Side-chain requirements of a minibinder against a bacterial methyltransferase type 11 domain-containing protein

The target is a bacterial methyltransferase type 11 domain-containing protein, possibly a single domain of it, with the sequence: MDWHSWHGDYDVPDSWLARRLAVVQEQIRTALDACPPGPLTVVSLCAGEGSDLLEVLPTHPRRDDVRARLVELDPRSTAVAEESIRVAGLTGVEVVEGDAALVDHYQDLVPADVVLVCGVFGNIVDADIERTVDTCRQLTKSGGTVIWTRHRGEPDLVPTICRWFEEREFDRVWLSDPEAGFGVGVHRLTGRPDPLKLARSMFVFAGYEQLGG

The starting design is a 67-residue minibinder: MMTKEEVEEAFKAAFESGDVKFIQKVKSELRKVYAEALKAAAENPTPELEELLDALYYATKYLQRYF

In silico complex, binder last:
């Protein structure tokens, strides 16, 4: 069986993973709708194949207003994302093969209207989660939003992550129901962005440290 | 090193379990095997290693999406 067929088996509409992706996509759709008229910017950390953003933009009314940067280390993932961008004609969207933890990758698009931190917080240690939340103060426009995900397995850090954002002048816009079995949160910066500090790393992604070695 | 079939079996067992701790354990193990297979393929590429790398890529990506 080829990997394409194997993918189809795990994209079942009622799966836990499919439901979380659908929730993330709806929140992206809502965030883009809420942006002021005119050009807007999106950055995506550890974007993978870009399924969250790149399945929304092709049909979204704001698609032509969006400049976006997807940062992903795995070249197989970046190739898939680049093909999706090409097929949909998304000329404002680019993929960078690189370490998404390095703030420098985002410098010309931040502070951004939308910051995607999806599939990150369950793949890094707790101290790095807090550091990444802290860094979102530099990445996000005043009035801009961060959309993030985390599993709710023990210990369930979703409430802690919410507090970390809310201690840093983010207001909670949306949070998935605890009974959903997954964590998706949306936070809006009400304060002013912090100055961007280059040459900083937000996290080490588990398993990638061996590739860097 | 794990075979392609063992990777696929481990992935299916983890995915179907719905147990976040078990999924996290399998994800961590498969990421280690992925790193090792990449090094092995860099030294001596074979069709078997390429099939293994393909399995490891998709398995680790889908398990990562849980988190």

The site combines helical target residues, including Trp3, Leu17, Arg20, Arg76 and Ser77, with loops bearing Trp6, Tyr10, Glu49, Asp74, Gly122, Asn123, His151 and Phe205 to Tyr208. Binder helix 1 meets the aromatic residues near the target's N-terminus, helix 2 reaches the Phe205 loop, and helix 3 runs across the site from Arg76 toward His151.

All structures and binding effects described here come from computation, and none has been measured. Each step is compared with the parent, the best design so far, and a mutation is carried forward only where stated.

1. Phe11→Gln gives a predicted loss. In the parent, this helix 1 phenylalanine rests against target Trp6 and Tyr10, whereas the variant cannot be placed reliably on the target. A polar amide is probably a poor partner for this aromatic patch.

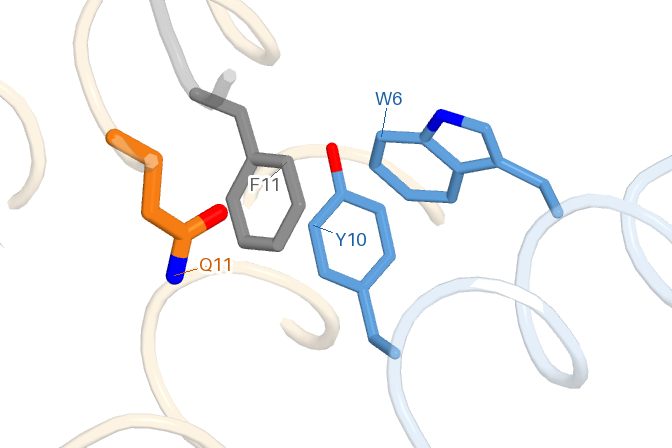
Phe11→Gln laid onto the parent's pose, with the old side chain gray, the new one orange, and target Trp6 and Tyr10 blue. Here and below, any dashes link polar atoms that lie close in one sampled model; the description keeps to bonds found in a majority of the models.

2. Gln64→Arg ranks better and becomes the parent. The arginine, in helix 3, keeps glutamine's packing against target Phe205. It adds a salt bridge to target Glu72 and a hydrogen bond to the Cys46 backbone, while its own backbone bonds to Asn123. The longer, positive side chain appears to reach partners that glutamine cannot.

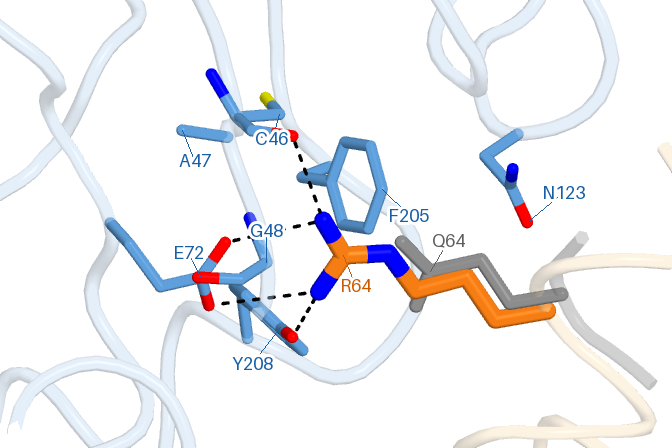
Gln64→Arg among target residues including Cys46, Glu72, Asn123 and Phe205.

3. Ala55→Leu brings a large predicted loss. The helix 3 alanine only grazes target Trp3. Leucine reaches target Trp6, but binder Ala59 loses its packing on Trp3 and binder Glu8 its hydrogen bond to the target Met1 backbone. The added bulk may displace the target's N-terminal segment.

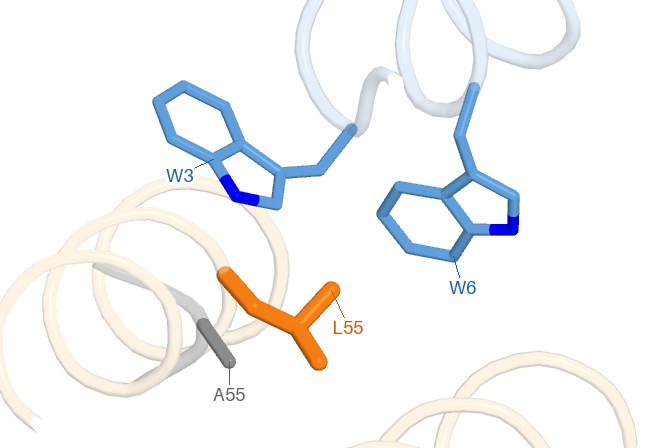
Ala55→Leu beside target Trp3 and Trp6.

4. For Lys32→Val, the predicted effect is negative. Neither residue holds a persistent target contact from this helix 2 position. Elsewhere, binder Tyr34 separates from target Asp74, and binder Glu50 loses its salt bridge to target Arg76. The cause may be indirect, perhaps valine's lower preference for helices.

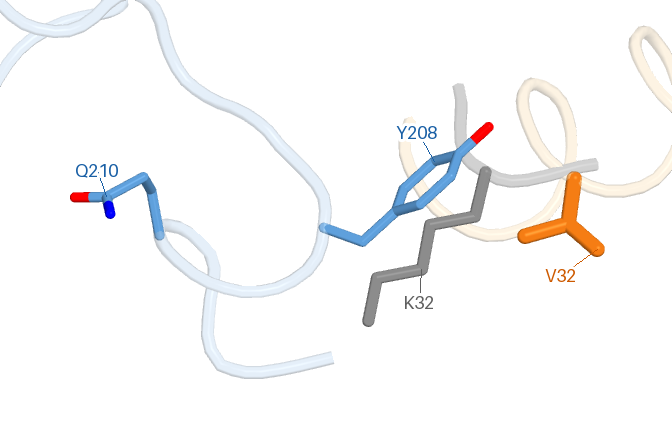
Lys32→Val with target Tyr208 and Gln210.

5. Tyr57→Ala ranks far worse. From helix 3, the tyrosine hydrogen-bonds to target Glu49 and Ser77 and lies against Asp74 and Arg76. Alanine offers neither ring nor hydroxyl, and the variant has no dependable binding pose, suggesting that the tyrosine is an anchor.

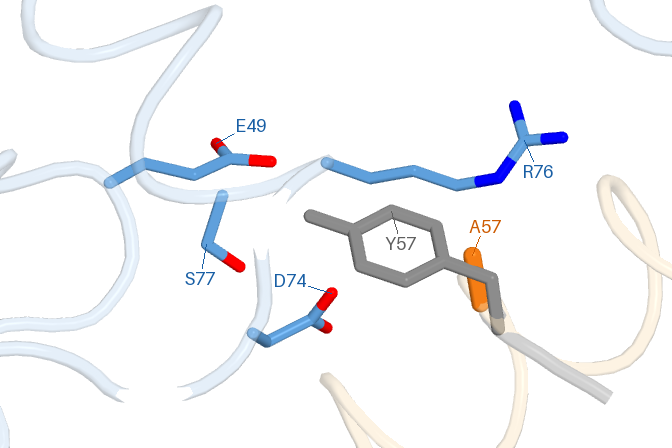
Tyr57→Ala with target Glu49, Asp74, Arg76 and Ser77.

6. Phe15→Lys produces a predicted loss. Packing between this helix 1 position and target Tyr10 gives way to a glancing contact with target Val12, and the binder shifts. New contacts form around helix 3, but binder Glu8 and Phe11 leave target Met1 and Trp3, respectively. A charge seems ill suited to this aromatic surface.

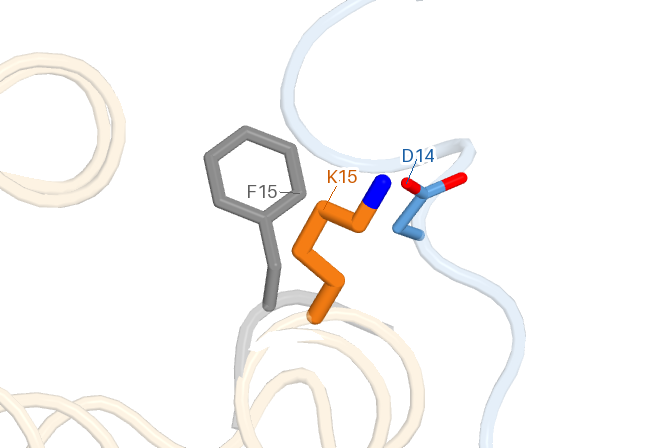
Phe15→Lys near target Asp14, with the parent laid onto the new pose.

7. Arg65→Lys leaves the ranking about the same. The backbone hydrogen bond from this helix 3 position to target Arg20 survives, while packing on target Leu17 and the salt bridge to Glu49 disappear. Those contacts may matter little, or be offset by new packing of binder Tyr57 on target Ser77.

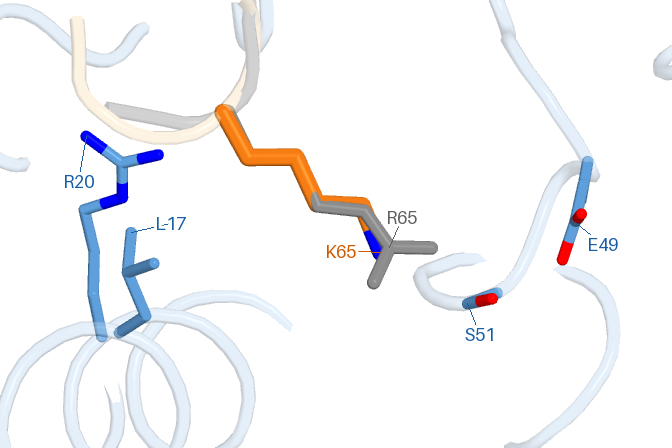
Arg65→Lys with target Leu17, Arg20, Glu49 and Ser51.

8. Phe67→Leu yields a large predicted gain and is carried forward. The binder's last residue still lies against target Gly122 and His151, keeps its main-chain hydrogen bond with His151, and now contacts Asn123 too. The smaller, branched side chain may fit these loops better. Binder Lys27, Lys61 and Tyr62 gain contacts with target Ala206, Glu49 and His7, respectively, while binder Phe15, Tyr34 and Glu50 lose contacts, so the benefit need not be wholly local.

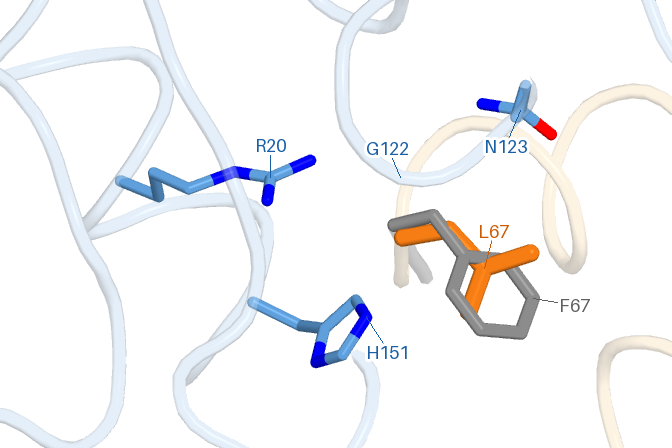
Phe67→Leu with target Arg20, Gly122, Asn123 and His151.

9. Phe11→Leu is predicted to be roughly neutral. In this parent, phenylalanine sits against target Trp3 and Trp6. Leucine has no lasting target contact, and binder Glu8 and Lys12 lose contacts with target Met1, though helix 3 gains others with target Leu17 and Arg76. Set beside the glutamine result, this suggests that hydrophobic character matters more here than the ring itself.

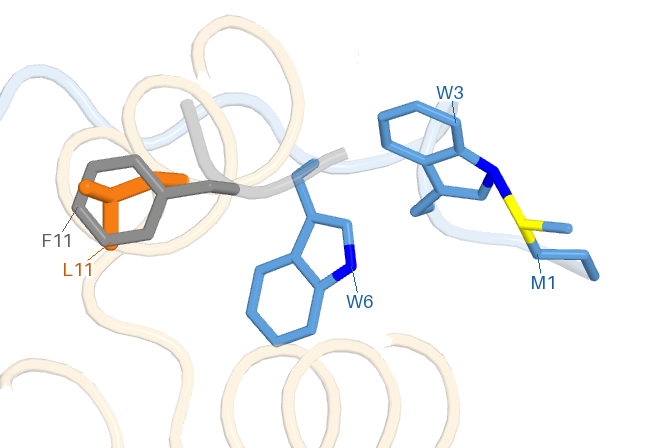
Phe11→Leu with target Met1, Trp3 and Trp6.

10. With Lys12→Glu, the design ranks about level with the parent. Either side chain contacts target Met1 from helix 1, although binder Tyr58 loses its hydrogen bond to target His4. The sign of the charge appears unimportant here.

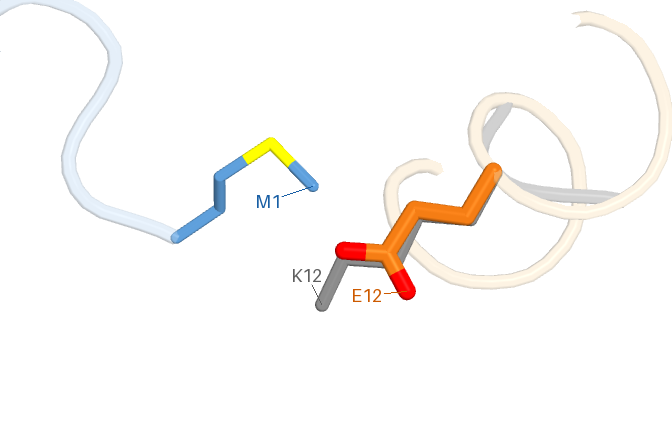
Lys12→Glu beside target Met1.

11. Tyr34→Arg ranks worse. The helix 2 tyrosine only brushes target Asp74 and Arg76, and arginine makes similarly slight contact with target Leu211. Binder Lys27 loses its hydrogen bond to target Ala206, and binder Arg31 its packing on target Gly207 and Tyr208. Another positive charge on this helix face may unsettle its hold on the loop.

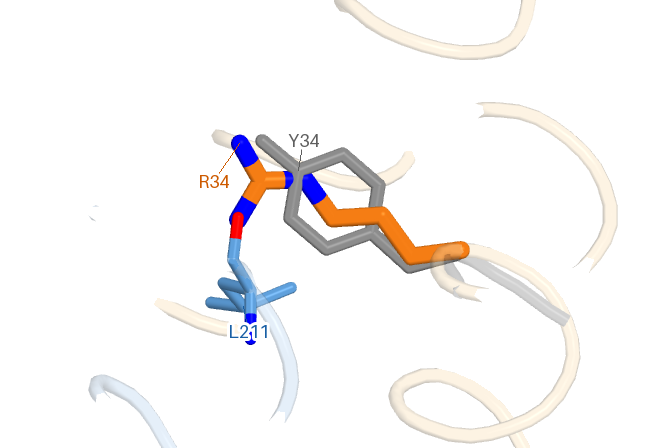
Tyr34→Arg near target Leu211, with the parent laid onto the new pose.

12. The predicted effect of Lys4→Val is negative. Lysine, early in helix 1, scarcely meets target Met1, and valine makes no stable contact, so local interactions explain little. Farther away, binder Tyr57 trades its hydrogen bonds to target Glu49 and Ser77 for bonding to Asp74, and binder Lys27 releases target Ala206. Added contacts at binder Arg64 apparently do not compensate.

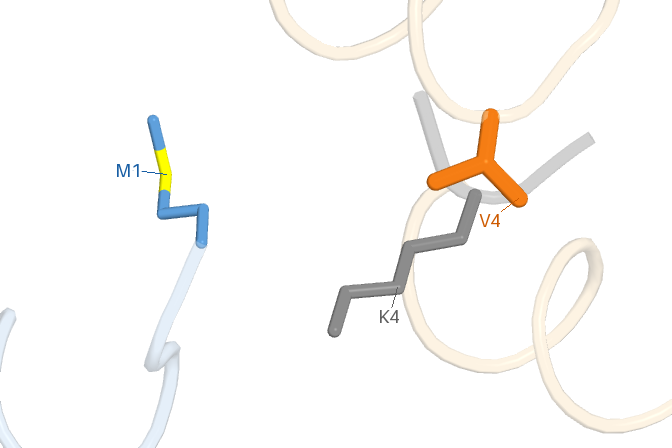
Lys4→Val with target Met1.

13. Lys12→Ala makes little predicted difference. Alanine contacts target Tyr10 where lysine contacted Met1, and the bond from binder Tyr58 to target His4 is again lost. Neither that bond nor a long side chain here seems necessary.

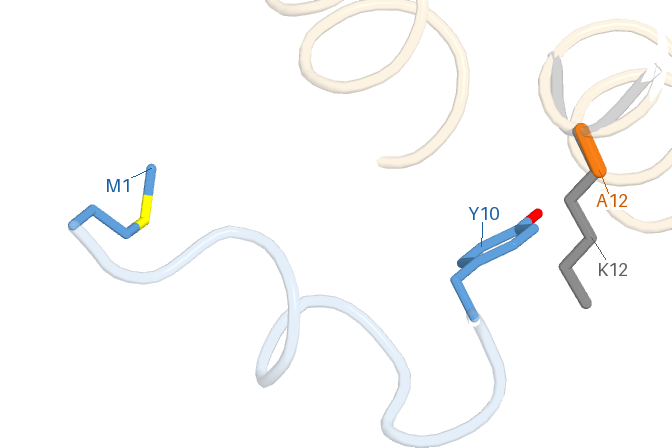
Lys12→Ala with target Met1 and Tyr10.

14. Ala55→Asn ranks far worse. Asparagine turns alanine's light touch on target Trp3 into packing and a hydrogen bond. However, binder Arg64 loses hydrogen bonds to the target backbone at Cys118 and Gly119, as does binder Tyr58 with target His4. A polar and a nonpolar replacement both fare badly, which points to size as the likely constraint.

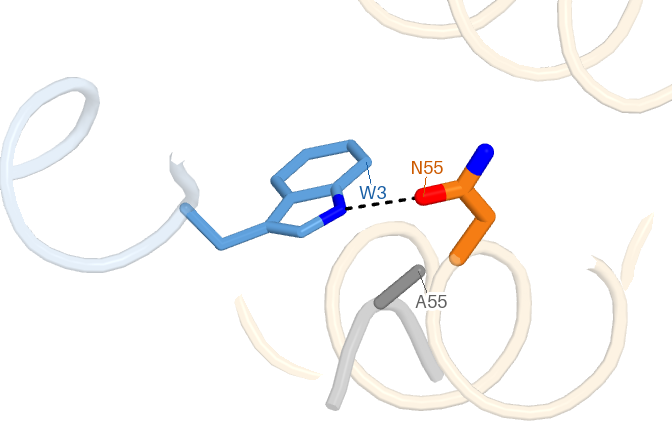
Ala55→Asn beside target Trp3.

15. Phe11→Lys causes a large predicted loss. The parent's ring lies against target Trp3 and Trp6, but no reliable arrangement emerges with lysine. As with glutamine, the likely problem is a polar group facing a hydrophobic patch, here with the added cost of burying a charge.

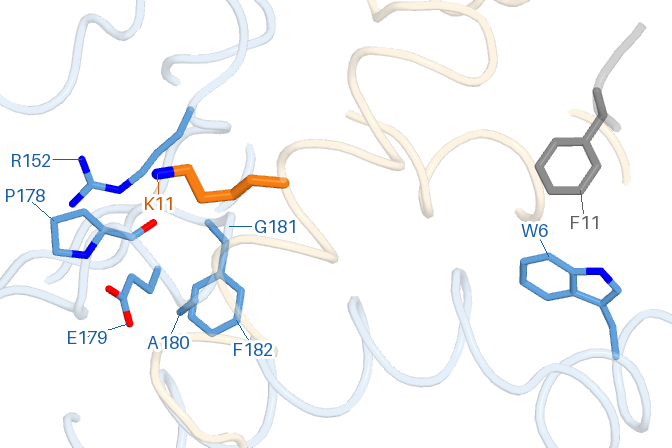
Phe11→Lys laid onto the parent's pose, with target Trp6, Arg152 and Pro178 to Phe182.

16. Arg65→Trp has an essentially neutral predicted effect. Packing moves from target Leu17 to Leu21, and binder Tyr62 loses its hydrogen bond to target His7. The backbone bond to target Arg20 persists with arginine, lysine and tryptophan alike, which may explain the tolerance.

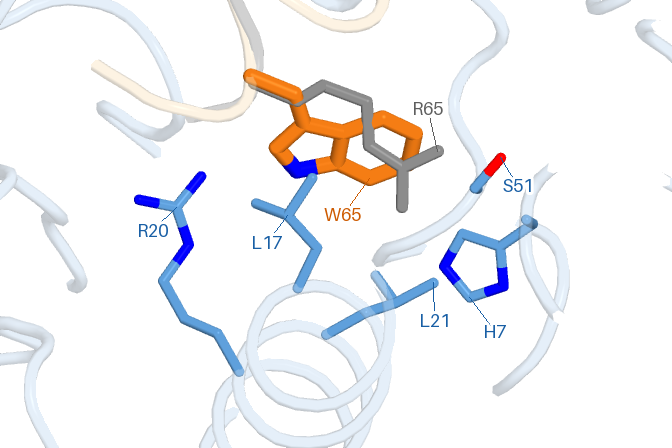
Arg65→Trp among target residues including His7, Leu17, Arg20 and Leu21.

17. Lys4→Tyr results in a predicted loss. Unlike the marginal lysine, tyrosine hydrogen-bonds to the target Met1 backbone and to Trp3, against which it also packs. Yet, as with valine, binder Lys27 and Tyr57 lose their bonds to target Ala206 and Glu49. Changes at this edge may disturb more valuable contacts elsewhere.

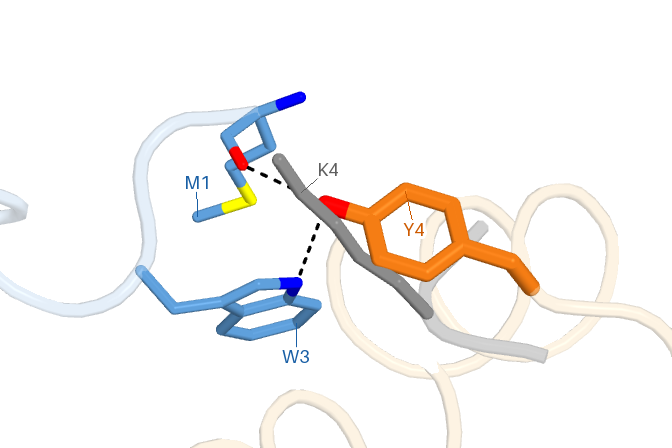
Lys4→Tyr with target Met1 and Trp3.

18. Lys61→Leu gives a predicted gain and is retained. Leucine keeps this helix 3 position packed against target Glu49 but gives up lysine's salt bridge, which binder Arg65 now supplies. Binder Tyr62 and Arg64 lose some contacts. A plausible reading is that helix-favoring leucine is easier to bury, while a neighbor satisfies the acid's charge.

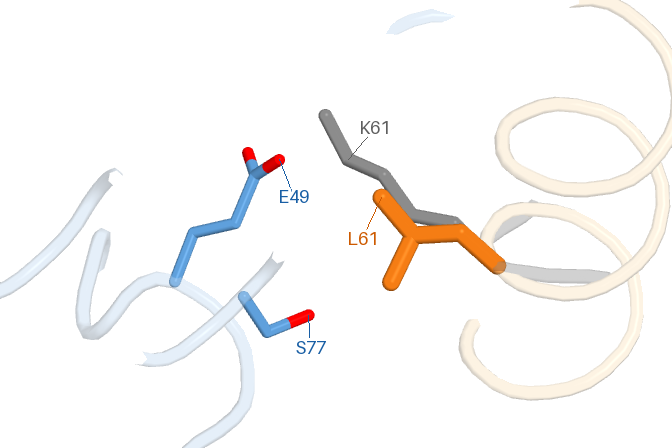
Lys61→Leu with target Glu49 and Ser77.

The best design, Lys61→Leu/Gln64→Arg/Phe67→Leu, ranks far better than the start and has a confidently predicted interface. Its sequence is: MMTKEEVEEAFKAAFESGDVKFIQKVKSELRKVYAEALKAAAENPTPELEELLDALYYATLYLRRYL

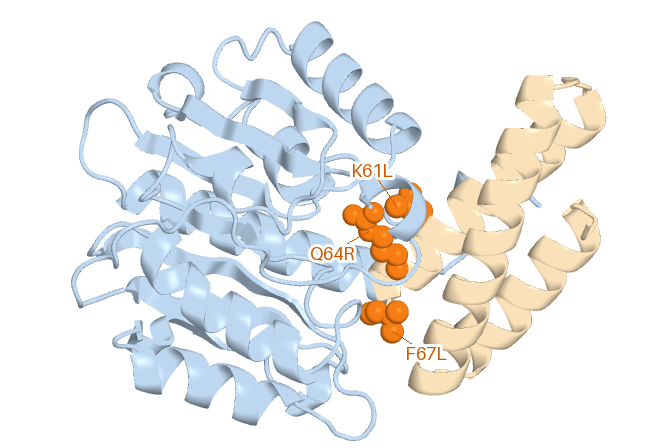
The final complex, with the target pale blue, the binder pale orange, and the Lys61→Leu/Gln64→Arg/Phe67→Leu side chains as orange spheres.

Against this target, the predictions favor an interface carried by binder helix 3 and the residue just beyond it. The preferred side chains are tyrosine at 57 for target Glu49 and Ser77, leucine at 61 against Glu49, arginine at 64 to reach Glu72, and leucine at 67 to fit Gly122, Asn123 and His151. Facing the target's aromatic N-terminal region, they favor hydrophobic residues at binder positions 11 and 15 and a small alanine at 55. Binder positions 12 and 65 accept varied chemistry.

The predictions disfavor polar residues at binder position 11, lysine at 15, extra bulk at 55 and truncation of Tyr57. They also favor keeping binder Lys4, Lys32 and Tyr34 over the replacements tried, despite their sparse contacts. A new local contact is best judged together with what the rest of the interface gives up.